Questions on a nanobody for an oyster-family PLAT domain

Target, a PLAT domain-containing protein from Ostreidae, possibly one domain of it: MAIFHIKVTTGKKFGGSTQANVYIVLYGEQGSSGRIQLRNMASDSRDDENFQLGQTDEFIIESKDIGNLQKINIGHDNMEAGVESADWFLEKVEVTCPHDNASWQFPCNDWLAMDKGDGRIDRDLYPQPF
Starting nanobody, numbered sequentially along the chain: QVQLVESGGSLVQPGGSLRLSCAASGRTSGIKDVGWFRQAPGKEREFVAAIRWISGITNYADSAKGRFTLSRDNTKNTVYLQMNSLKPDDTAVYYCAALAKYRDGGILYSEEYWGQGTQVTVSS

Co-folded model of the target and the binder:
């Protein structure tokens, strides 16, 4: 089993905060993590305070050993709590596997929204050099 | 359509305080976010603060944190920006902006509305 530290940074774009459910899939050389919801389970943190403008949120997930990451998929379910918008402006995702002393950066700088950008609410991102 | 009218801009001395208002009218049921932006002469318009219309969650630019407070009065469709500890660098035209979403005929779309601006001048 492997532990991944996930840092998700929401960009400082007007209207870019979301309260929708956010999901990630890690794709490695030897398989995938499966679809994992990014939330603060059994924690004092409140989920409605995640994914706010300019904020970096940290999550810890456990998965089978999948090797070096080749890409991720990240997105949301477009669920609007009350009348709030689900549109999300994602700056980047950073993944660290402490056991392997490995880190990856996945820039996005785009909308995950049905009526902005390319209209997608999920996106494949590929690792980029630091 | 949504109309936004700013008011409260004035000349103040450094260290002073000022409260800006933004009143929204028209098709306001679609408003999701309201924010304040500012533009100093010769500079690009920059984000100051935003509030999520229903939940009241606020976000601030680094230059505004600790000095400015954004709030709303739902009964009047009005957003207030309380600005304290004002500095000459805060001199700008302040604009109110709103993001709205509508679903007309099953088609979801977003609109962005801007006010005319209100001048804030901080001068010794």
């Amino acid at each position: 089993m492997a532990i991944f530290h996930i840092k998700v940074t929401t960009g400082k774009k007007f209207g870019g905060s979301t309260q929708a459910n956010v999901y990630i899939v890690l794709y490695g050389e030897q398989g995938s993590s499966g679809r994992i919801q990014l939330r603060n389970m059994a924690s004092d943190s409140r989920d409605d305070e995640n994914f706010q403008l300019g904020q970096t949120d940290e999550f810890i997930i456990e998965s089978k050993d999948i090797g070096n990451l080749q890409k991720i998929n990240i997105g949301h379910d477009n669920m609007e709590a009350g009348v709030e918008s689900a549109d999300w402006f994602l700056e980047k995702v950073e993944v660290t596997c402490p056991h392997d002393n490995a880190s990856w950066q996945f820039p996005c700088n785009d909308w995950l929204a049905m009526d902005k950008g390319d209209g997608r609410i999920d996106r494949d991102l590929y690792p980029q050099p630091f | 359509q949504v109309q936004l009218v700013e008011s409260g801009g004035s000349l103040v001395q450094p260290g002073g305080s000022l409260r800006l208002s933004c009143a929204a009218s028209g098709r306001t049921s679609g408003i999701k976010d309201v924010g304040w932006f500012r533009q100093a002469p010769g500079k690009e318009r920059e984000f100051v603060a935003a509030i999520r219309w229903i939940s009241g969650i606020t976000n601030y630019a680094d230059s505004a944190k600790g000095r400015f407070t954004l709030s709303r009065d739902n009964t009047k469709n009005t957003v207030y920006l309380q600005m304290n500890s004002l500095k000459p660098d805060d001199t700008a035209v302040y604009y109110c902006a709103a993001l709205a979403k509508y679903r007309d005929g099953g088609i979801l779309y977003s609109e962005e509305y801007w006010g005319q601006g209100t001048q804030v001048t901080v001068s010794s």

The site is made mostly of target loops. Phe14 and Gly15 offer an aromatic surface, with Ser17 to Gln19 nearby and Gln52 and Leu53 to one side. Glu80, Glu84, Asp87 and Asp115 make the site strongly acidic, though Lys12 and Lys116 add positive charge. The nanobody meets it with its three variable loops, CDR1 to CDR3, and some framework residues. At the start, binder Phe37, Asp33, Ala97 and Leu99 lie against target Phe14, Arg52 pairs with Glu84, and Lys101 pairs with Asp87 and Asp115.

The structures and the shifts in binding described here are a computer model's predictions; nobody has observed them in an experiment.

In the first round, valine replaces Ile54, asparagine replaces Ser55 and lysine replaces Glu112. How does the design fare? By the model it is far less likely to bind, so the starting design stays the best so far. In CDR2, Ile54 rests on target Val83, while Ser55 hydrogen-bonds to Glu84 through both backbone and side chain. Glu112, in CDR3, only grazes Phe14. With the edits, the model finds no dependable placement for any of the three. Losing the Ser55 bonds may contribute, but the edits came together and cannot be separated.

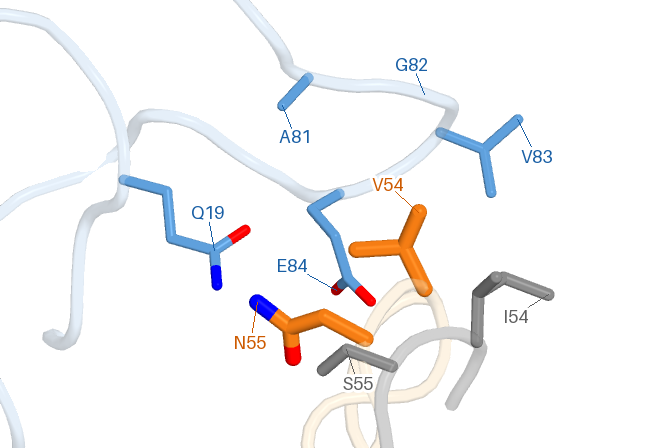
Valine in place of Ile54 and asparagine in place of Ser55, laid onto the earlier design's pose near target Val83 and Glu84, with old side chains gray, new ones orange and target residues blue. Dashes in these pictures mark polar contacts in a single prediction; the text follows the consensus of the predictions, so the two can differ.

What happens with tyrosine in place of Asp33, in CDR1? The design is about as likely to bind, by the model, and the edit is not kept. Asp33 lies against target Phe14. Tyrosine keeps that contact, reaches Gly15 and Ser85, and hydrogen-bonds to Ser17. Elsewhere, Ile54 loses its backbone hydrogen bond to Glu84. That loss may offset some of the gain, but the contacts do not fully explain the even result.

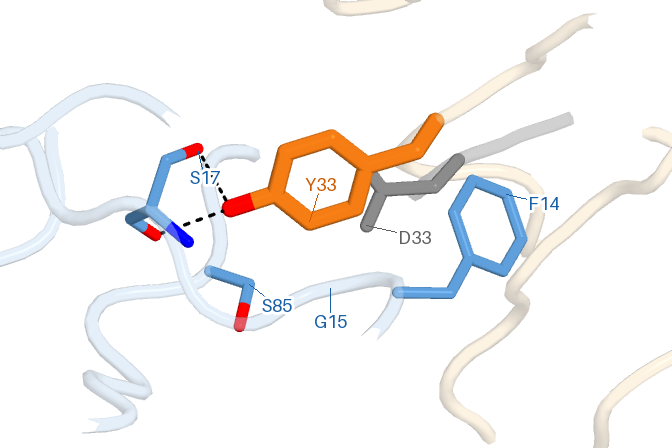
Tyrosine in place of Asp33, with target Phe14, Gly15, Ser17 and Ser85.

Now take three edits to the starting design: arginine in place of Lys32, glycine in place of Ala97 and tyrosine in place of Leu99. Better or worse? More likely to bind, by the model, and this becomes the best design so far. In CDR1, Arg32 repeats what Lys32 did, bonding to the backbone of target Val83 and touching Val83 and Ser85. In CDR3, Gly97 makes only slight contact with Phe14, where Ala97 had lain against it. Tyr99 keeps Leu99's contact with Phe14, adds Gly15 and Lys116, and hydrogen-bonds to Asp87. An aromatic ring with a polar hydroxyl plausibly suits this mixed surface, though the round alone cannot credit any one edit.

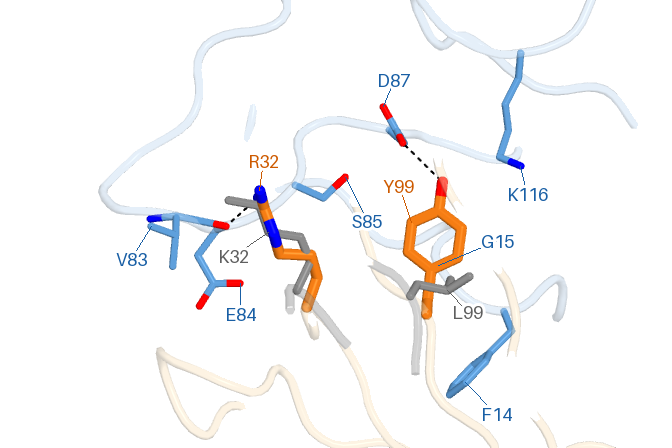
Tyrosine in place of Leu99 and arginine in place of Lys32, with target Phe14, Val83, Ser85, Asp87 and Lys116.

Suppose leucine now takes the place of Tyr99, with nothing else changed. What does the model say? The design becomes far less likely to bind, and Tyr99 stays. Leucine still covers target Phe14 and Gly15, but the contact with Lys116 and the hydrogen bond to Asp87 are gone. Binder Lys101 also ends up near Lys116, like charge facing like. The likely reason is that leucine is greasy enough for Phe14 but has no polar group to offer Asp87.

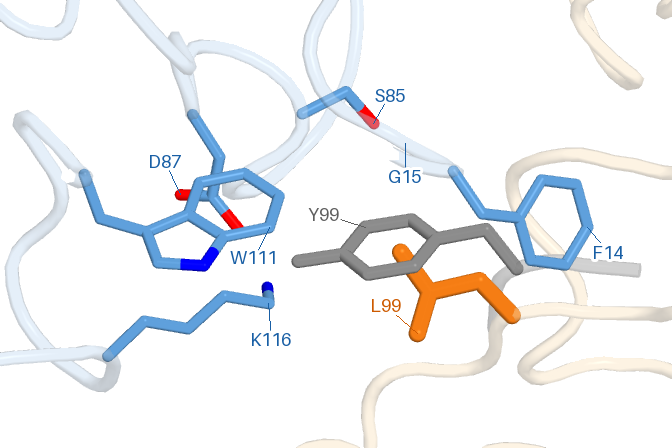
Leucine in place of Tyr99, with target Phe14, Gly15, Asp87 and Lys116.

Leucine in place of Ile54, threonine in place of Ile57 and phenylalanine in place of Tyr109: do these edits help together? By the model, the design is less likely to bind, and none is carried forward. Leu54 still rests on target Val83, and Phe109 brushes Asp115 much as Tyr109 did. Thr57, in CDR2, no longer holds the contact Ile57 had with Asp48. Its smaller side chain may simply fall short, but the round does not isolate that loss, and Arg52 even gains a hydrogen bond to the backbone of Ser17.

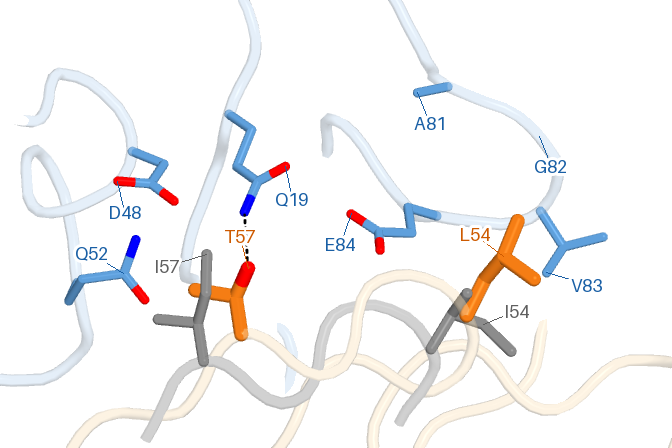
Threonine in place of Ile57 and leucine in place of Ile54, with target Asp48, Val83 and Glu84.

What if leucine in place of Tyr99 comes with lysine in place of Arg32 and glutamate in place of Asp33? The model rates this design about as likely to bind as the best so far, which stays unchanged. Leu99 again lacks the contacts with target Lys116 and Asp87. Lys32 keeps its bond to the backbone of Val83 but not the broader contact with Val83 and Ser85, while Glu33 still lies against Phe14. Arg52 gains hydrogen bonds to Ser17 and contact with Gln19, which may compensate. The effect of leucine at 99 therefore seems to depend on its neighbors.

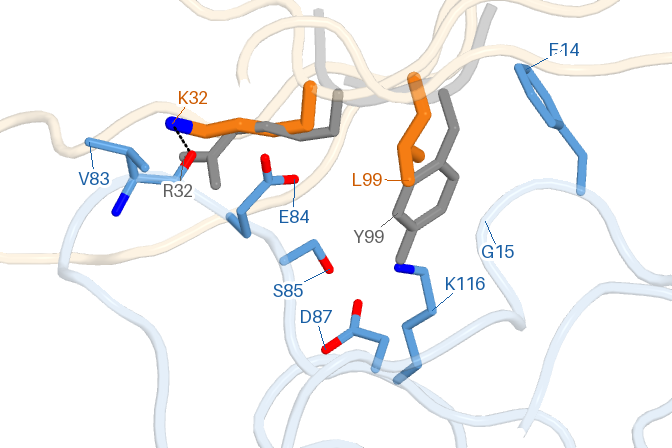
Leucine in place of Tyr99 and lysine in place of Arg32, with target Phe14, Val83, Ser85, Asp87 and Lys116.

Consider isoleucine in place of Val34, asparagine in place of Tyr99 and arginine in place of Ser110. Where does this lead? To a design far less likely to bind, by the model, so the best so far stands. Val34 only skims target Phe14, but Tyr99 spans Phe14, Gly15 and Lys116, and Ser110 hydrogen-bonds to Asp115 and Lys116. None of the replacements settles into a trustworthy position. Asparagine lacks tyrosine's ring, and arginine is much bulkier than serine; either could hurt, but the round cannot say which does.

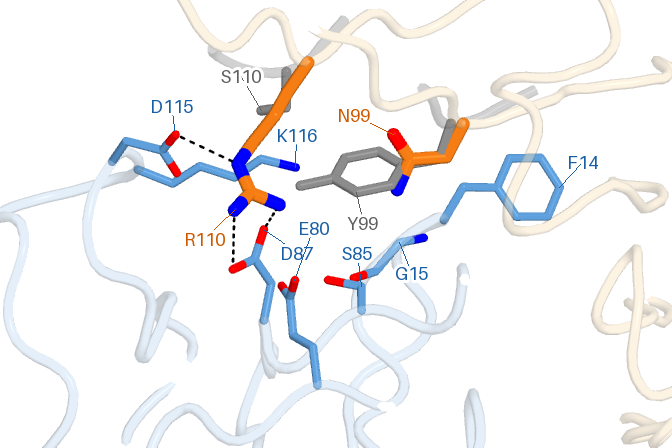
Asparagine in place of Tyr99 and arginine in place of Ser110, with target Phe14, Asp87, Asp115 and Lys116.

How does asparagine do in place of Ile54, as the only edit? The design is more likely to bind, by the model, and it becomes the best so far. Ile54 had rested on target Val83; Asn54 has no lasting contact of its own. Around it, Arg52 gains hydrogen bonds to Ser17 and pairs with Glu80 instead of Glu84, while Arg32 lets go of Val83. These shifts point both ways, so the contacts explain the gain only partly. A polar side chain may sit more easily beside this charged loop than a greasy one.

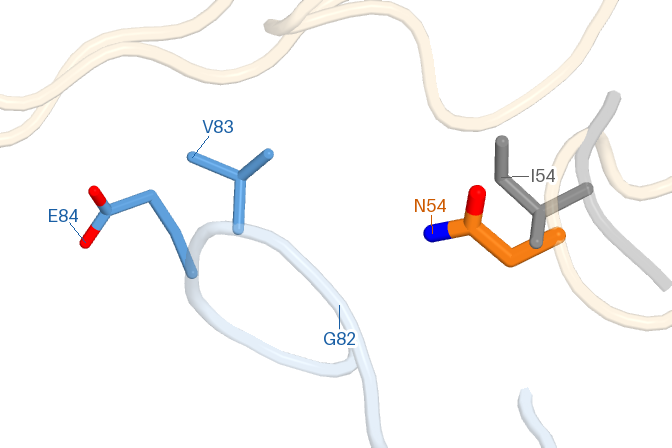
Asparagine in place of Ile54, with target Gly82, Val83 and Glu84.

Next, tryptophan replaces Asp33, lysine replaces Ile57 and isoleucine replaces Glu112. What is the result? By the model, binding becomes far less likely, and all three are dropped. Trp33 lies against target Phe14 and Ser17, so its own contact grows. But Lys57 touches Asp48 only lightly, Ile112 nearly loses Glu112's contact with Phe14, and Arg52 gives up its bonds to Ser17 and its pairing with Glu80. The large ring may have disturbed its surroundings, though no single edit can be blamed.

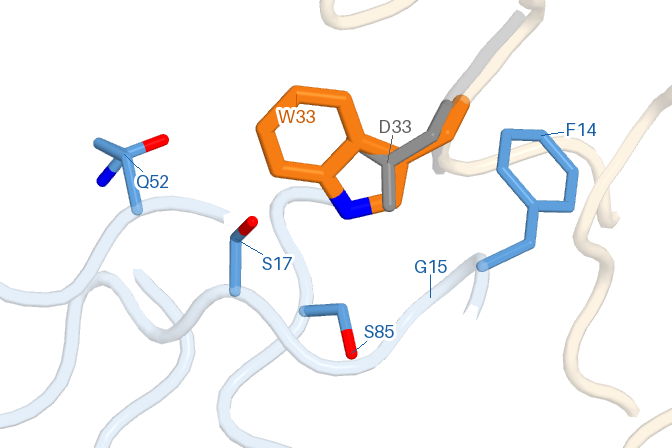
Tryptophan in place of Asp33, with target Phe14, Ser17, Gln52 and Ser85.

Serine in place of Gly30, asparagine in place of Asp33 and valine in place of Ala50: a gain or a loss? A gain: the design is more likely to bind, by the model, and is now the best so far. Yet the direct contacts are modest. Ser30 has none that lasts, Asn33 lightly touches target Phe14, Gly15 and Ser85, and Val50 lightly touches Phe14 and Leu53. Arg32 gains contact with Glu84, while Lys101 loses contact with Asp87. The contacts do not clearly explain the improvement, and the three edits share it.

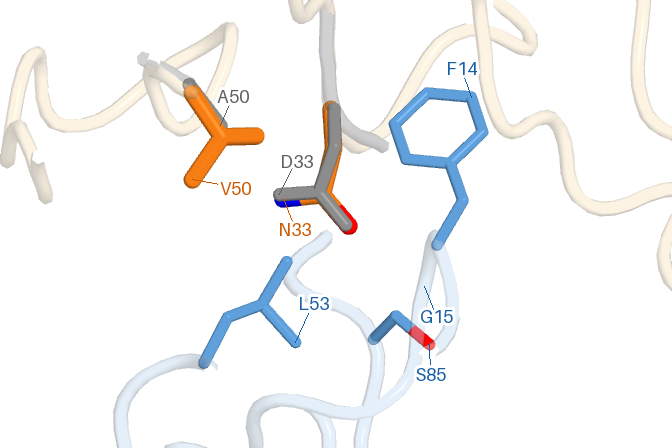
Asparagine in place of Asp33 and valine in place of Ala50, with target Phe14, Gly15, Leu53 and Ser85.

With phenylalanine in place of Glu112, the only edit this time, what follows? The design is far less likely to bind, by the model, and Glu112 stays. Glu112 lies against target Phe14, and one might hope for an aromatic ring to do so better. Instead the model gives Phe112 no reliable position. Losing the acidic group may matter, but the contacts do not show why.

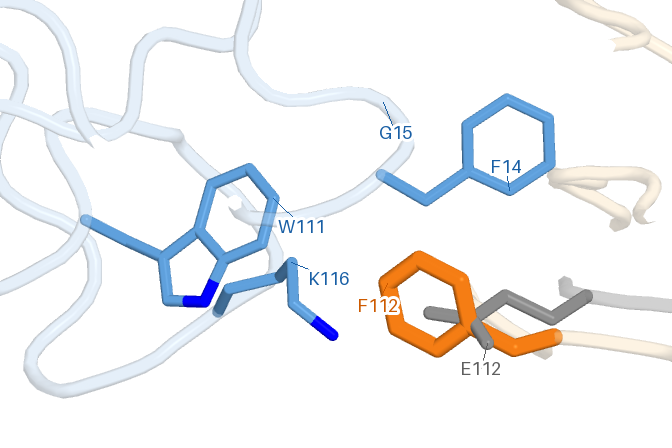
Phenylalanine in place of Glu112, with target Phe14, Gly15, Trp111 and Lys116.

Can the design take lysine in place of Arg32, leucine in place of Tyr99 and aspartate in place of Ser110 together? By the model it is far less likely to bind, and the best design so far is untouched. Arg32 had held Val83, Glu84 and Ser85 of the target, Tyr99 had held Phe14 and Asp87, and Ser110 had bonded to Asp115 and Lys116. All three replacements lose any firm placement. An aspartate near target Asp115 probably meets repulsion, but its share of the loss is unknown.

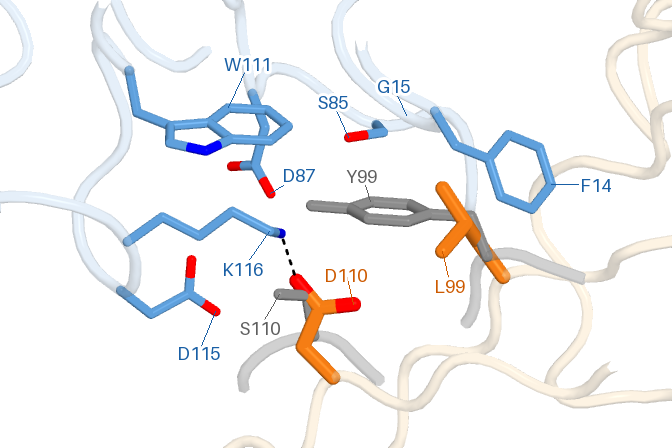
Leucine in place of Tyr99 and aspartate in place of Ser110, with target Phe14, Asp87, Asp115 and Lys116.

Would valine do in place of Tyr99, alone? No: the design is far less likely to bind, by the model, and the tyrosine remains. Valine still lies against target Phe14 but misses Gly15, Lys116 and the hydrogen bond to Asp87. It is probably too small, and it has no polar group.

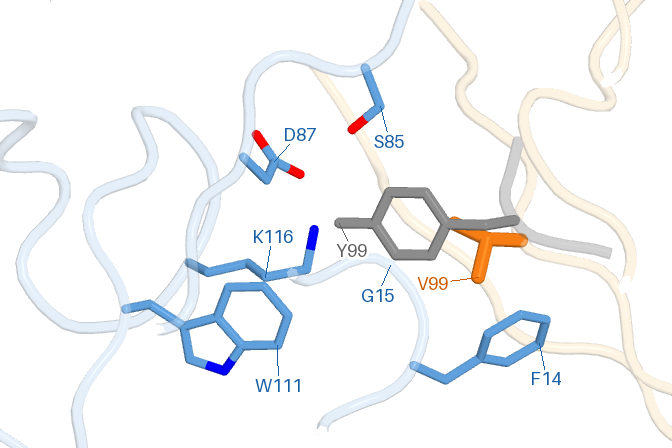
Valine in place of Tyr99, with target Phe14, Gly15, Asp87 and Lys116.

Try serine in place of Asn33, aspartate in place of Asn59 and arginine in place of Tyr99. What does the model predict? A design far less likely to bind, so nothing is carried forward. Asn59, in CDR2, hydrogen-bonds to the backbone of target Leu53 and lies against Gln52 and Leu53; Tyr99 holds Phe14 and Asp87. After the edits, no position at the three sites can be trusted. Arginine could in principle pair with Asp87, but it lacks the aromatic ring. The separate effects remain unknown.

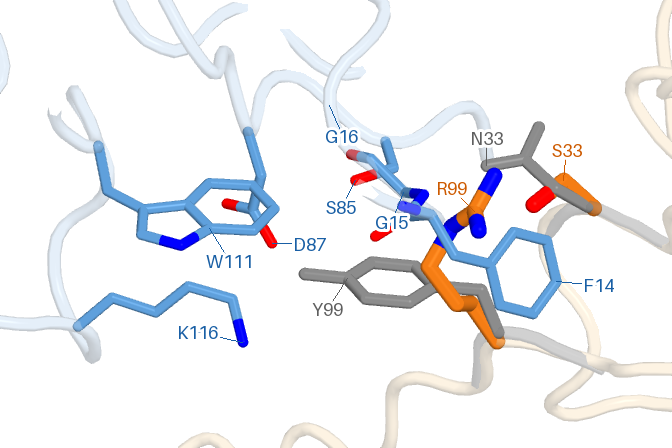
Arginine in place of Tyr99 and serine in place of Asn33, laid onto the earlier design's pose, with target Phe14, Ser85, Asp87 and Lys116.

Finally, phenylalanine replaces Gly97, arginine replaces Lys101 and lysine replaces Ser110. Does the design hold up? By the model it is far less likely to bind, and the edits are discarded. Gly97 sits lightly by target Phe14, Lys101 pairs with Glu80 and Asp87, and Ser110 bonds to Asp115 and Lys116. None of the new side chains finds a convincing place. Arginine keeps the positive charge at 101, so the bulk added at 97 or 110 is a likelier cause, though unproven.

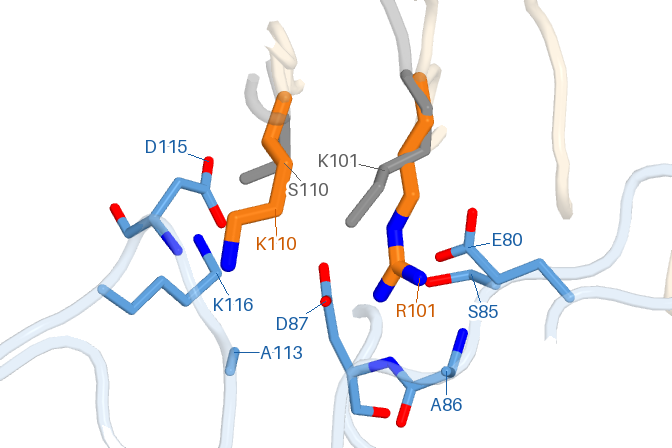
Arginine in place of Lys101 and lysine in place of Ser110, laid onto the earlier design's pose, with target Glu80, Asp87, Asp115 and Lys116.

The overall best is therefore the design with serine at 30, arginine at 32, asparagine at 33, valine at 50, asparagine at 54, glycine at 97 and tyrosine at 99. By the model, it is far more likely to bind than the starting nanobody.

Final nanobody: QVQLVESGGSLVQPGGSLRLSCAASGRTSSIRNVGWFRQAPGKEREFVAVIRWNSGITNYADSAKGRFTLSRDNTKNTVYLQMNSLKPDDTAVYYCGAYAKYRDGGILYSEEYWGQGTQVTVSS

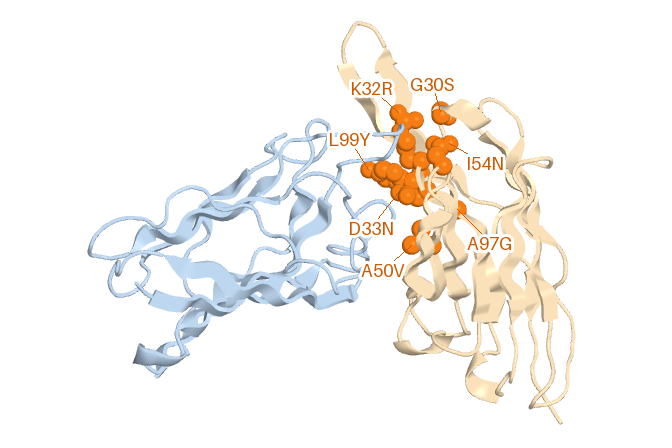
The whole final complex, with the target pale blue, the binder pale orange and the side chains that differ from the start shown as orange spheres.

What does this target want from a binder? The predictions favor an aromatic side chain with a polar group at 99, where tyrosine covers target Phe14 and bonds to Asp87. Leucine and valine each fail there alone, although leucine breaks even in one combination. They favor glutamate at 112: phenylalanine fails there alone, and lysine and isoleucine appear only in losing groups. At 54, asparagine is favored over isoleucine, while valine and leucine come only in losing groups.

Other lessons are softer. Small Ser110, bonded to Asp115 and Lys116, looks worth keeping, since arginine, aspartate and lysine there all belong to failed combinations. Positive charge suits the acidic patch: Arg32 and Arg52 reach Glu84, and Lys101 pairs with Glu80 and Asp87, though position 52 was never varied. Asn59 serves Leu53 and Gln52, and its one replacement, aspartate, came in a losing group. Position 33 tolerates tyrosine, and asparagine there belongs to a winning group, so its needs are less clear. What to avoid, on these predictions, is trading Tyr99 for a plain greasy side chain, replacing Glu112, or judging an edit by added contact alone.